# Designing a minibinder for a Cro/Cl family regulator

The target is a Cro/Cl family transcriptional regulator from Burkholderiales.

Target sequence: MNRQHPIDRAVTLLGISQGKLGALLGVTKAAVGQWKQEGRRVPAEHCPKIEKLTRGQVRCEELNDRVDWGYLRNNSSGHDWR

Starting binder: SMDEKLVATTVAIVKKRIAETKKKYPNDPEMIRAQMRPVQELVAAVAEILFEKGRSKLLDEVADLLDPVDELLQEIDQ

Modelled complex:
């Protein structure tokens, strides 16, 4: 079974590089790279945009499993917190 | 090319804001962070436009603008 990091899956789905994903999020390629390291997660504030860009195929829950996304979705009118 | 003009304008704005921020607030980490937030947001907005248009090379040029921003922000975190 191929256990691809959700960031790697996102860039593959979008057909872009990690640096371009970073640019869309307003962060550097290096920052995105750090999120992929063992024990690290994508910061919560960036997860909704990645889910939106991938049209729901890469989910916030797989990007950051430390946040109760179900609760946040139920108490928000949308996926954006800004 | 309107996309190339958009990128050129974005590059000019970002570089000017970085230089002005370093000059005006060399010892003010909170102001440096505050000044870089709109820069990061501008880059993200332009990047999204270029992404939607499939302008891969121009998107790379815009993405490169975040390197000096990140260097500045890392500097004040030390």
């Amino acid at each position: 079974m191929n256990r691809q990091h959700p960031i790697d899956r996102a860039v593959t789905l979008l057909g872009i590089s990690q640096g371009k994903l970073g640019a869309l999020l307003g962060v550097t390629k290096a920052a995105v790279g750090q999120w992929k390291q063992e024990g690290r997660r994508v910061p919560a504030e960036h997860c909704p945009k990645i889910e939106k860009l991938t049209r729901g195929q890469v989910r916030c829950e797989e990007l950051n499993d430390r946040v109760d996304w179900g609760y946040l979705r139920n108490n928000s009118s949308g996926h954006d917190w800004r | 090319s309107m996309d190339e003009k958009l990128v050129a304008t974005t590059v000019a704005i970002v570089k000017k804001r970085i230089a002005e921020t370093k000059k005006k607030y060399p010892n003010d980490p909170e102001m440096i962070r505050a000044q870089m937030r709109p820069v990061q947001e501008l880059v993200a907005a332009v990047a999204e436009i270029l992404f939607e248009k499939g302008r891969s090379k121009l998107l790379d040029e815009v993405a490169d603008l975040l390197d000096p921003v990140d260097e500045l922000l890392q500097e004040i975190d030390q």

All structures and binding effects here are computed, and would need experiments to confirm them.

## Q40E/A47K/E48D/D60L

Q: Is Q40E/A47K/E48D/D60L likely to strengthen binding?

A: No, it probably weakens it greatly compared with the starting binder, our first reference. No reliable pose emerges. Lysine may crowd the spot where binder Ala47 meets target Ala23 and Leu24, and leucine cannot keep binder Asp60's salt bridge to target Lys20.

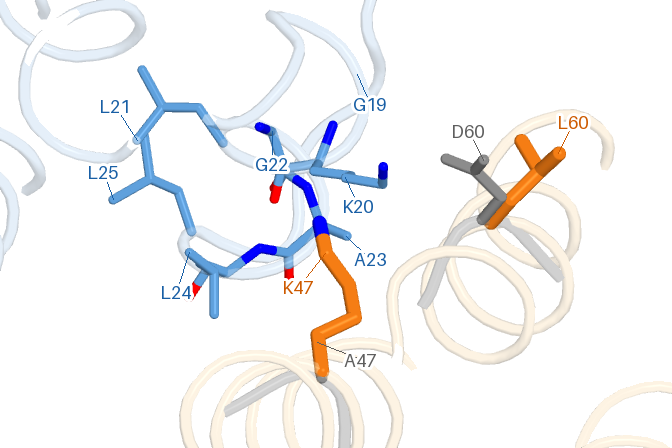
D60L and A47K overlaid on the reference pose near target Lys20, Ala23 and Leu24, with old side chains gray, new ones orange and target residues blue. In every panel, a dashed line is a polar contact in that particular model; some don't hold up in repeat predictions, and the text doesn't count them.

## F51S/L59Y/D60N/D67E

Q: Does F51S/L59Y/D60N/D67E reduce the binder's predicted affinity?

A: Yes, sharply, and its placement becomes uncertain. In the reference, binder Phe51 covers target Leu14, Leu24 and Leu53, a greasy patch that small, polar serine probably suits poorly. Asparagine also removes the charge facing target Lys20.

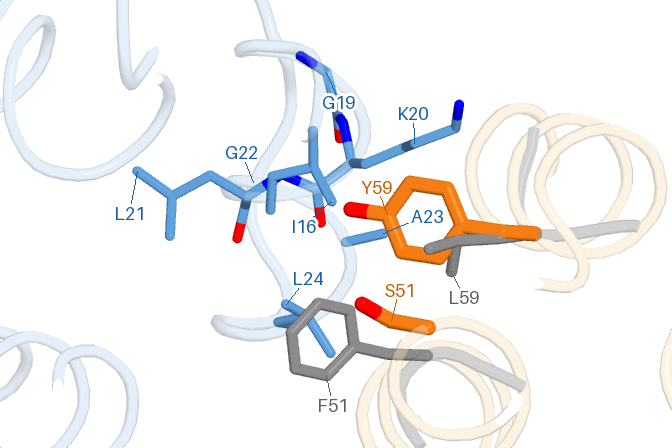
F51S and L59Y overlaid near target Ile16, Lys20 and Leu24.

## V43S/E48S/L59Y/A63S

Q: With V43S/E48S/L59Y/A63S, would you expect a stronger or weaker binder?

A: Much weaker in prediction, with no dependable pose. Serine cannot reproduce binder Glu48's salt bridge to target Lys49, and binder positions 43 and 63 turn polar beside target Ala23. Their separate costs are unknown.

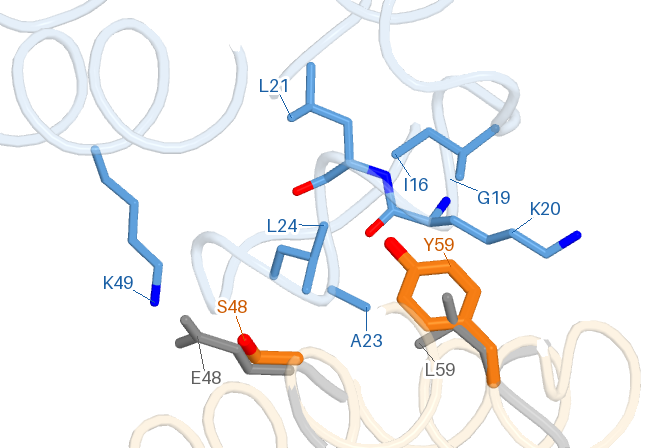
L59Y and E48S overlaid near target Lys20, Leu24 and Lys49.

## Q40N/L59E/A63L/D70Y

Q: Is the Q40N/L59E/A63L/D70Y variant expected to hold onto the target as well as before?

A: No, it is modelled to hold on far less well, without a clear pose. Binder Asp70 rests against target Thr28 and Ala63 grazes target Ala23, so larger side chains may not fit, though any of the four replacements could be responsible.

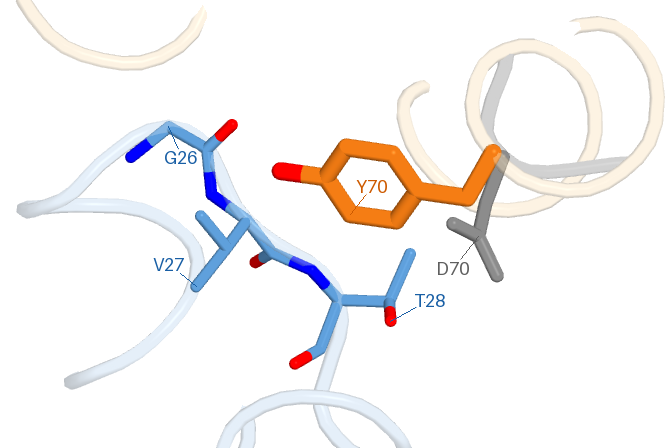
D70Y overlaid near target Gly26, Val27 and Thr28.

## D70E

Q: Is D70E likely to strengthen binding?

A: Yes, likely, and this design becomes the reference. On the binder's third helix, Glu70 keeps aspartate's contact with target Thr28, adds Ala30, and hydrogen-bonds to the backbone of target Lys29 and Ala30. One extra methylene apparently brings the carboxylate within reach of those amides.

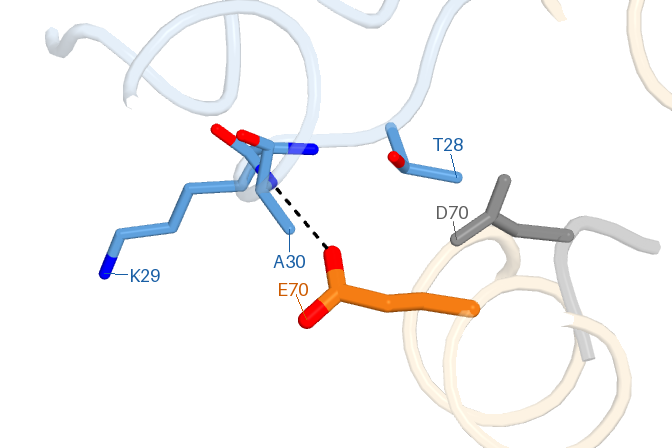
D70E beside target Thr28, Lys29 and Ala30.

## V43I/E48S/A63L

Q: Does V43I/E48S/A63L lower the predicted affinity?

A: Yes, substantially, leaving no trustworthy pose. Binder Ala63, now against target Lys20, may lack room to grow, as may Val43 beside target Ala23. The acid that pairs with target Lys49 also disappears.

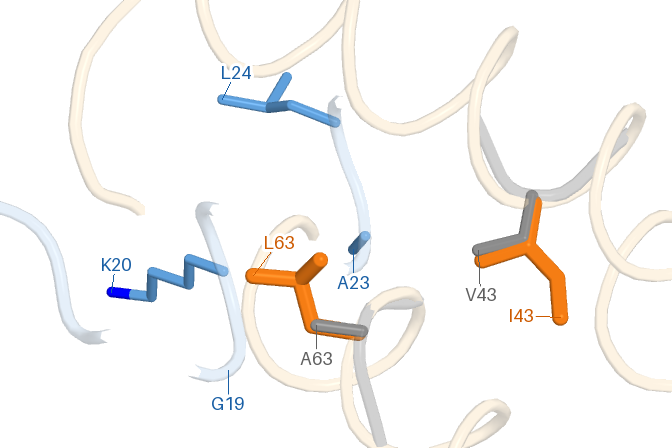
A63L and V43I overlaid near target Lys20 and Ala23.

## Q40H

Q: If Q40H were made, would you predict a stronger or weaker binder?

A: The prediction is much weaker. On the binder's second helix, histidine only brushes the target's Gly26–Thr28 loop, as glutamine does. Binder Glu70 loses its hydrogen bond to target Lys29, but the contacts explain little else about so large a drop.

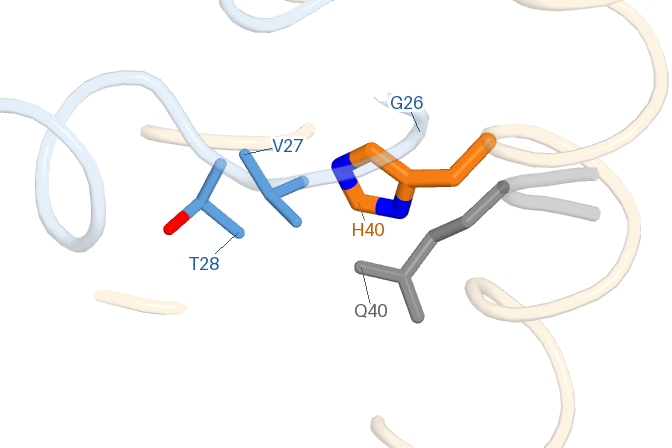
Q40H beside target Gly26, Val27 and Thr28.

## F51I

Q: Should the F51I variant grip the target as well as the reference?

A: No, its predicted hold is far poorer and its pose unresolved. Binder Phe51 lies against target Ile16, Leu24 and Leu53. Isoleucine is also hydrophobic but smaller, and may leave this patch underfilled in the present binder.

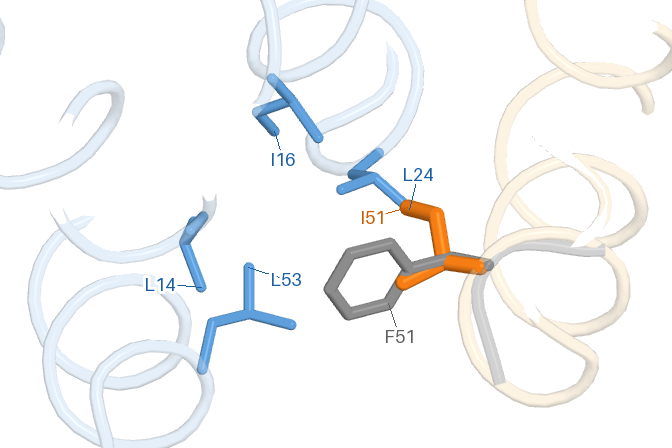
F51I overlaid near target Leu14, Ile16, Leu24 and Leu53.

## Q40N/A44S/L59Y

Q: Is Q40N/A44S/L59Y likely to improve binding?

A: No, it probably weakens it considerably. Binder Asn40 meets target Gly26, Ser44 hydrogen-bonds to target Leu24's backbone, and Tyr59 bonds to target Lys20's backbone while reaching Leu24. Binder Asp64 gains a salt bridge to Lys20, but Ala47 leaves target Ala23 and Leu24. Burying polar groups may cost more than the new bonds repay.

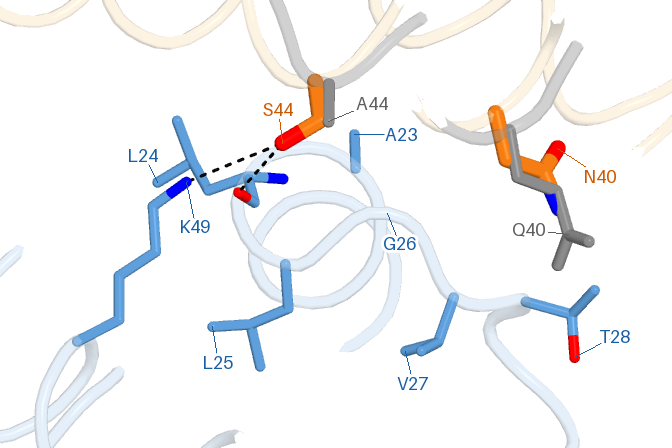
A44S and Q40N near target Leu24 and Gly26.

## V43W

Q: Does V43W reduce the computed affinity?

A: Yes, steeply, and no convincing pose remains. Binder Val43 only skims target Ala23, but light contact need not mean spare room: tryptophan is probably too bulky against this helix.

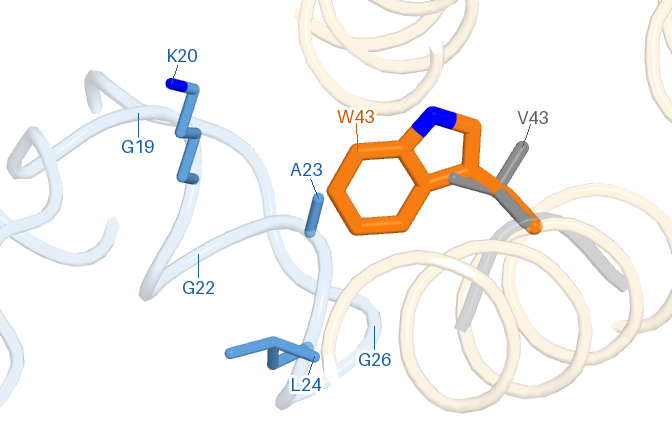
V43W overlaid near target Gly22, Ala23 and Gly26.

## L59E

Q: Would you expect L59E to give a stronger or weaker binder?

A: Far weaker in prediction, with no settled pose. Binder Leu59 leans on target Lys20, so an acid might seem attractive. However, lysine's stem is nonpolar and target Leu24 is nearby, which probably makes this a poor place for a charge.

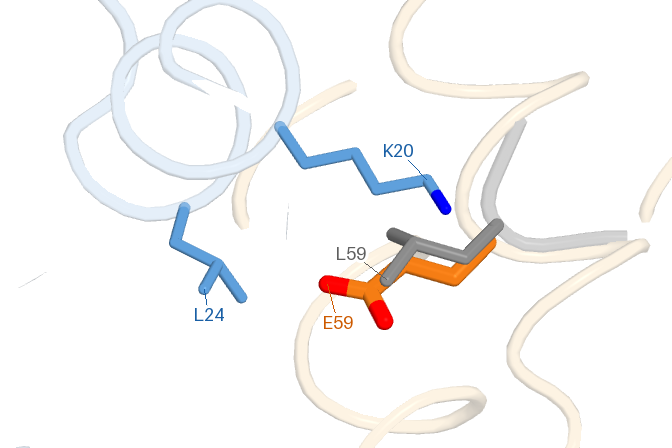
L59E overlaid near target Lys20 and Leu24.

## A47Y/E48I/D60E/L66F

Q: Is A47Y/E48I/D60E/L66F predicted to hold on as well as before?

A: No, far less well, and in a different pose. Binder Phe66 spreads from target Ala23 onto Lys20 and Leu24, while Tyr47 keeps only Leu24. Binder Ile48 and Glu60 lack the former salt bridges to target Lys49 and Lys20. The added bulk may displace the binder.

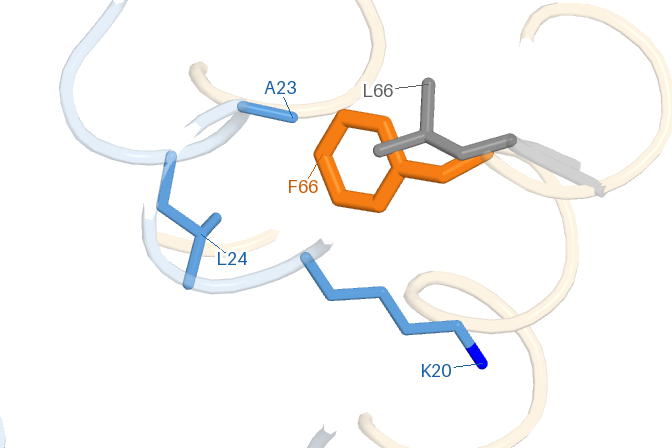
L66F near target Lys20, Ala23 and Leu24, with the old binder overlaid on the new pose.

## L59I/D60N/E70Q

Q: Is L59I/D60N/E70Q likely to tighten binding?

A: No, it probably loosens it greatly, and the pose is uncertain. Two binder acids become neutral amides: Asp60, which pairs with target Lys20, and Glu70, which bonds to the target backbone. Those charges may matter, although the reshaped side chain at 59 could also contribute.

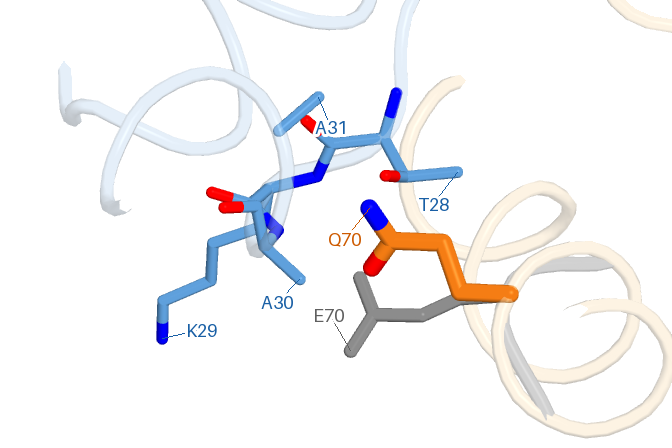
E70Q overlaid near target Thr28, Lys29 and Ala30.

## Q40H/F51I/L59F

Q: Does Q40H/F51I/L59F reduce the predicted affinity?

A: No, it raises it, and this design becomes the reference. Binder Phe59 extends beyond leucine's Lys20 contact to target Ile16 and Leu24. Binder Ile51 sits on target Leu14 and Leu24, and His40 on target Gly26. Binder Ala47 loses its contacts, while Glu48, Asp64 and Asp67 gain salt bridges to target Lys52, Lys20 and Lys29, respectively.

Q40H and F51I each fare badly alone, so context matters. Phe59 plausibly covers surface that the smaller Ile51 vacates, but L59F is never tested separately.

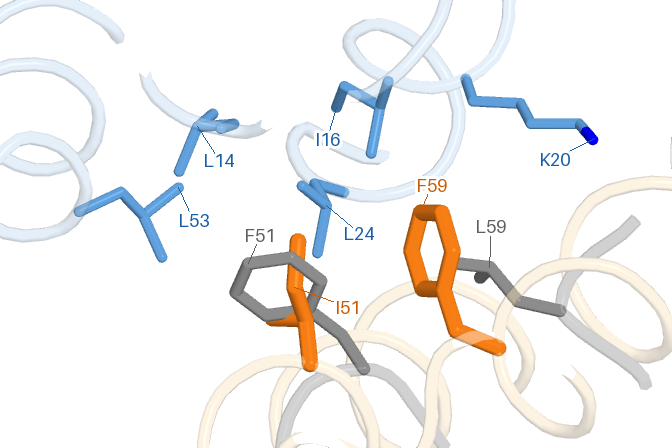
F51I and L59F against target Leu14, Ile16, Lys20 and Leu24.

## T9K/P38G/A45P/E75K

Q: If T9K/P38G/A45P/E75K were made, would you expect a stronger or weaker binder?

A: Stronger in prediction, making it the new reference. None of these binder positions steadily touches the target, before or after, although His40 gains contact with target Thr28. Moving a proline within the second helix might adjust its shape, but the contacts do not establish a cause.

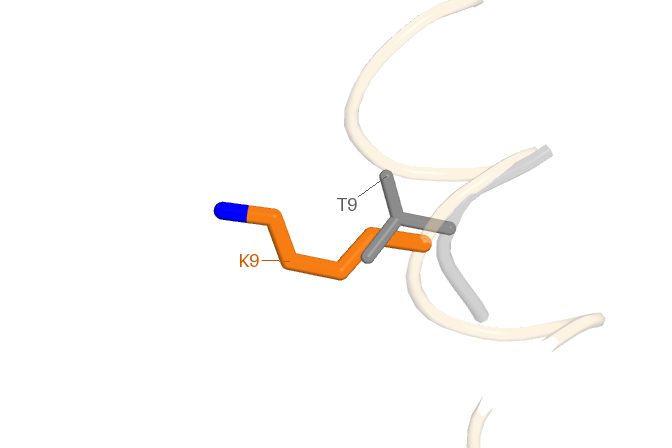
T9K, with no target residue close enough to draw.

## H40I/I51K/F59H

Q: Is H40I/I51K/F59H expected to hold onto the target as well as before?

A: No, its predicted hold is far weaker, with no credible pose. Binder positions 51 and 59 bring charge and polarity to the patch around target Leu14, Ile16 and Leu24, probably a poor match. The histidine lying along target Gly26–Thr28 is also gone.

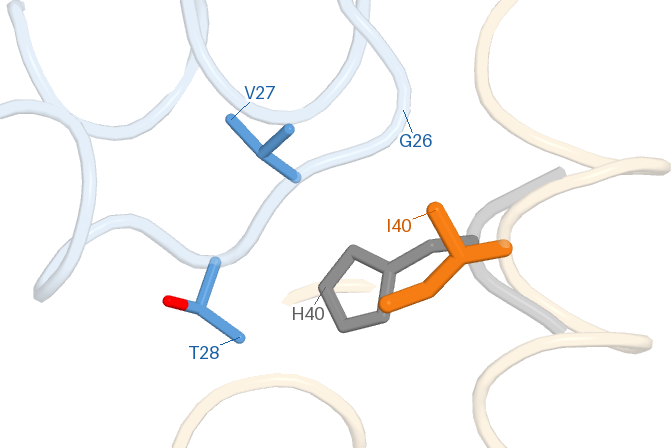
H40I overlaid near target Gly26, Val27 and Thr28.

## What this target wants

The best design carries D70E, Q40H/F51I/L59F and T9K/P38G/A45P/E75K. It is predicted to bind far better than the start, with a confidently modelled interface.

Final binder: SMDEKLVAKTVAIVKKRIAETKKKYPNDPEMIRAQMRGVHELVAPVAEILIEKGRSKLFDEVADLLDPVEELLQKIDQ

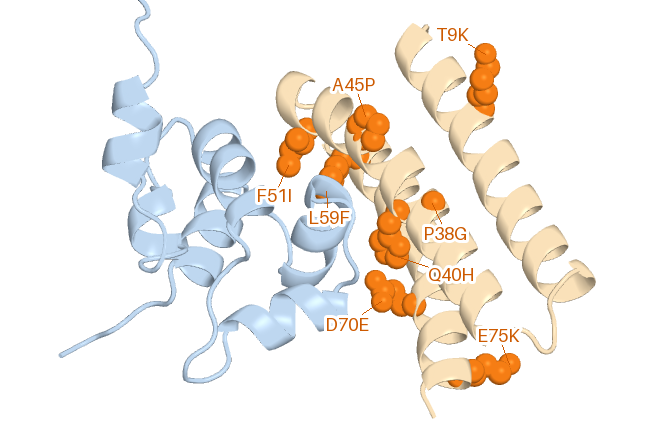
The final complex, with the target pale blue, the binder pale orange and side chains that differ from the start as orange spheres.

The predictions favor a hydrophobic center, with binder Ile51 and Phe59 together covering target Leu14, Ile16, Leu24 and Lys20, and binder Leu66 on target Ala23. Around it they favor acids facing lysines: binder Glu48 and Glu52 toward target Lys49 and Lys52, and binder Asp60 and Asp64 toward target Lys20. Binder Glu70 has the length to reach target Lys29's backbone, while His40 lines the neighboring loop.

They disfavor a charge at binder position 59, tryptophan at 43, and either His40 or Ile51 introduced alone. Enlarging binder Ala47 or Ala63, making position 51 polar, or removing the acids at 48, 60 and 70 also looks unfavorable, though that evidence comes only from combined replacements.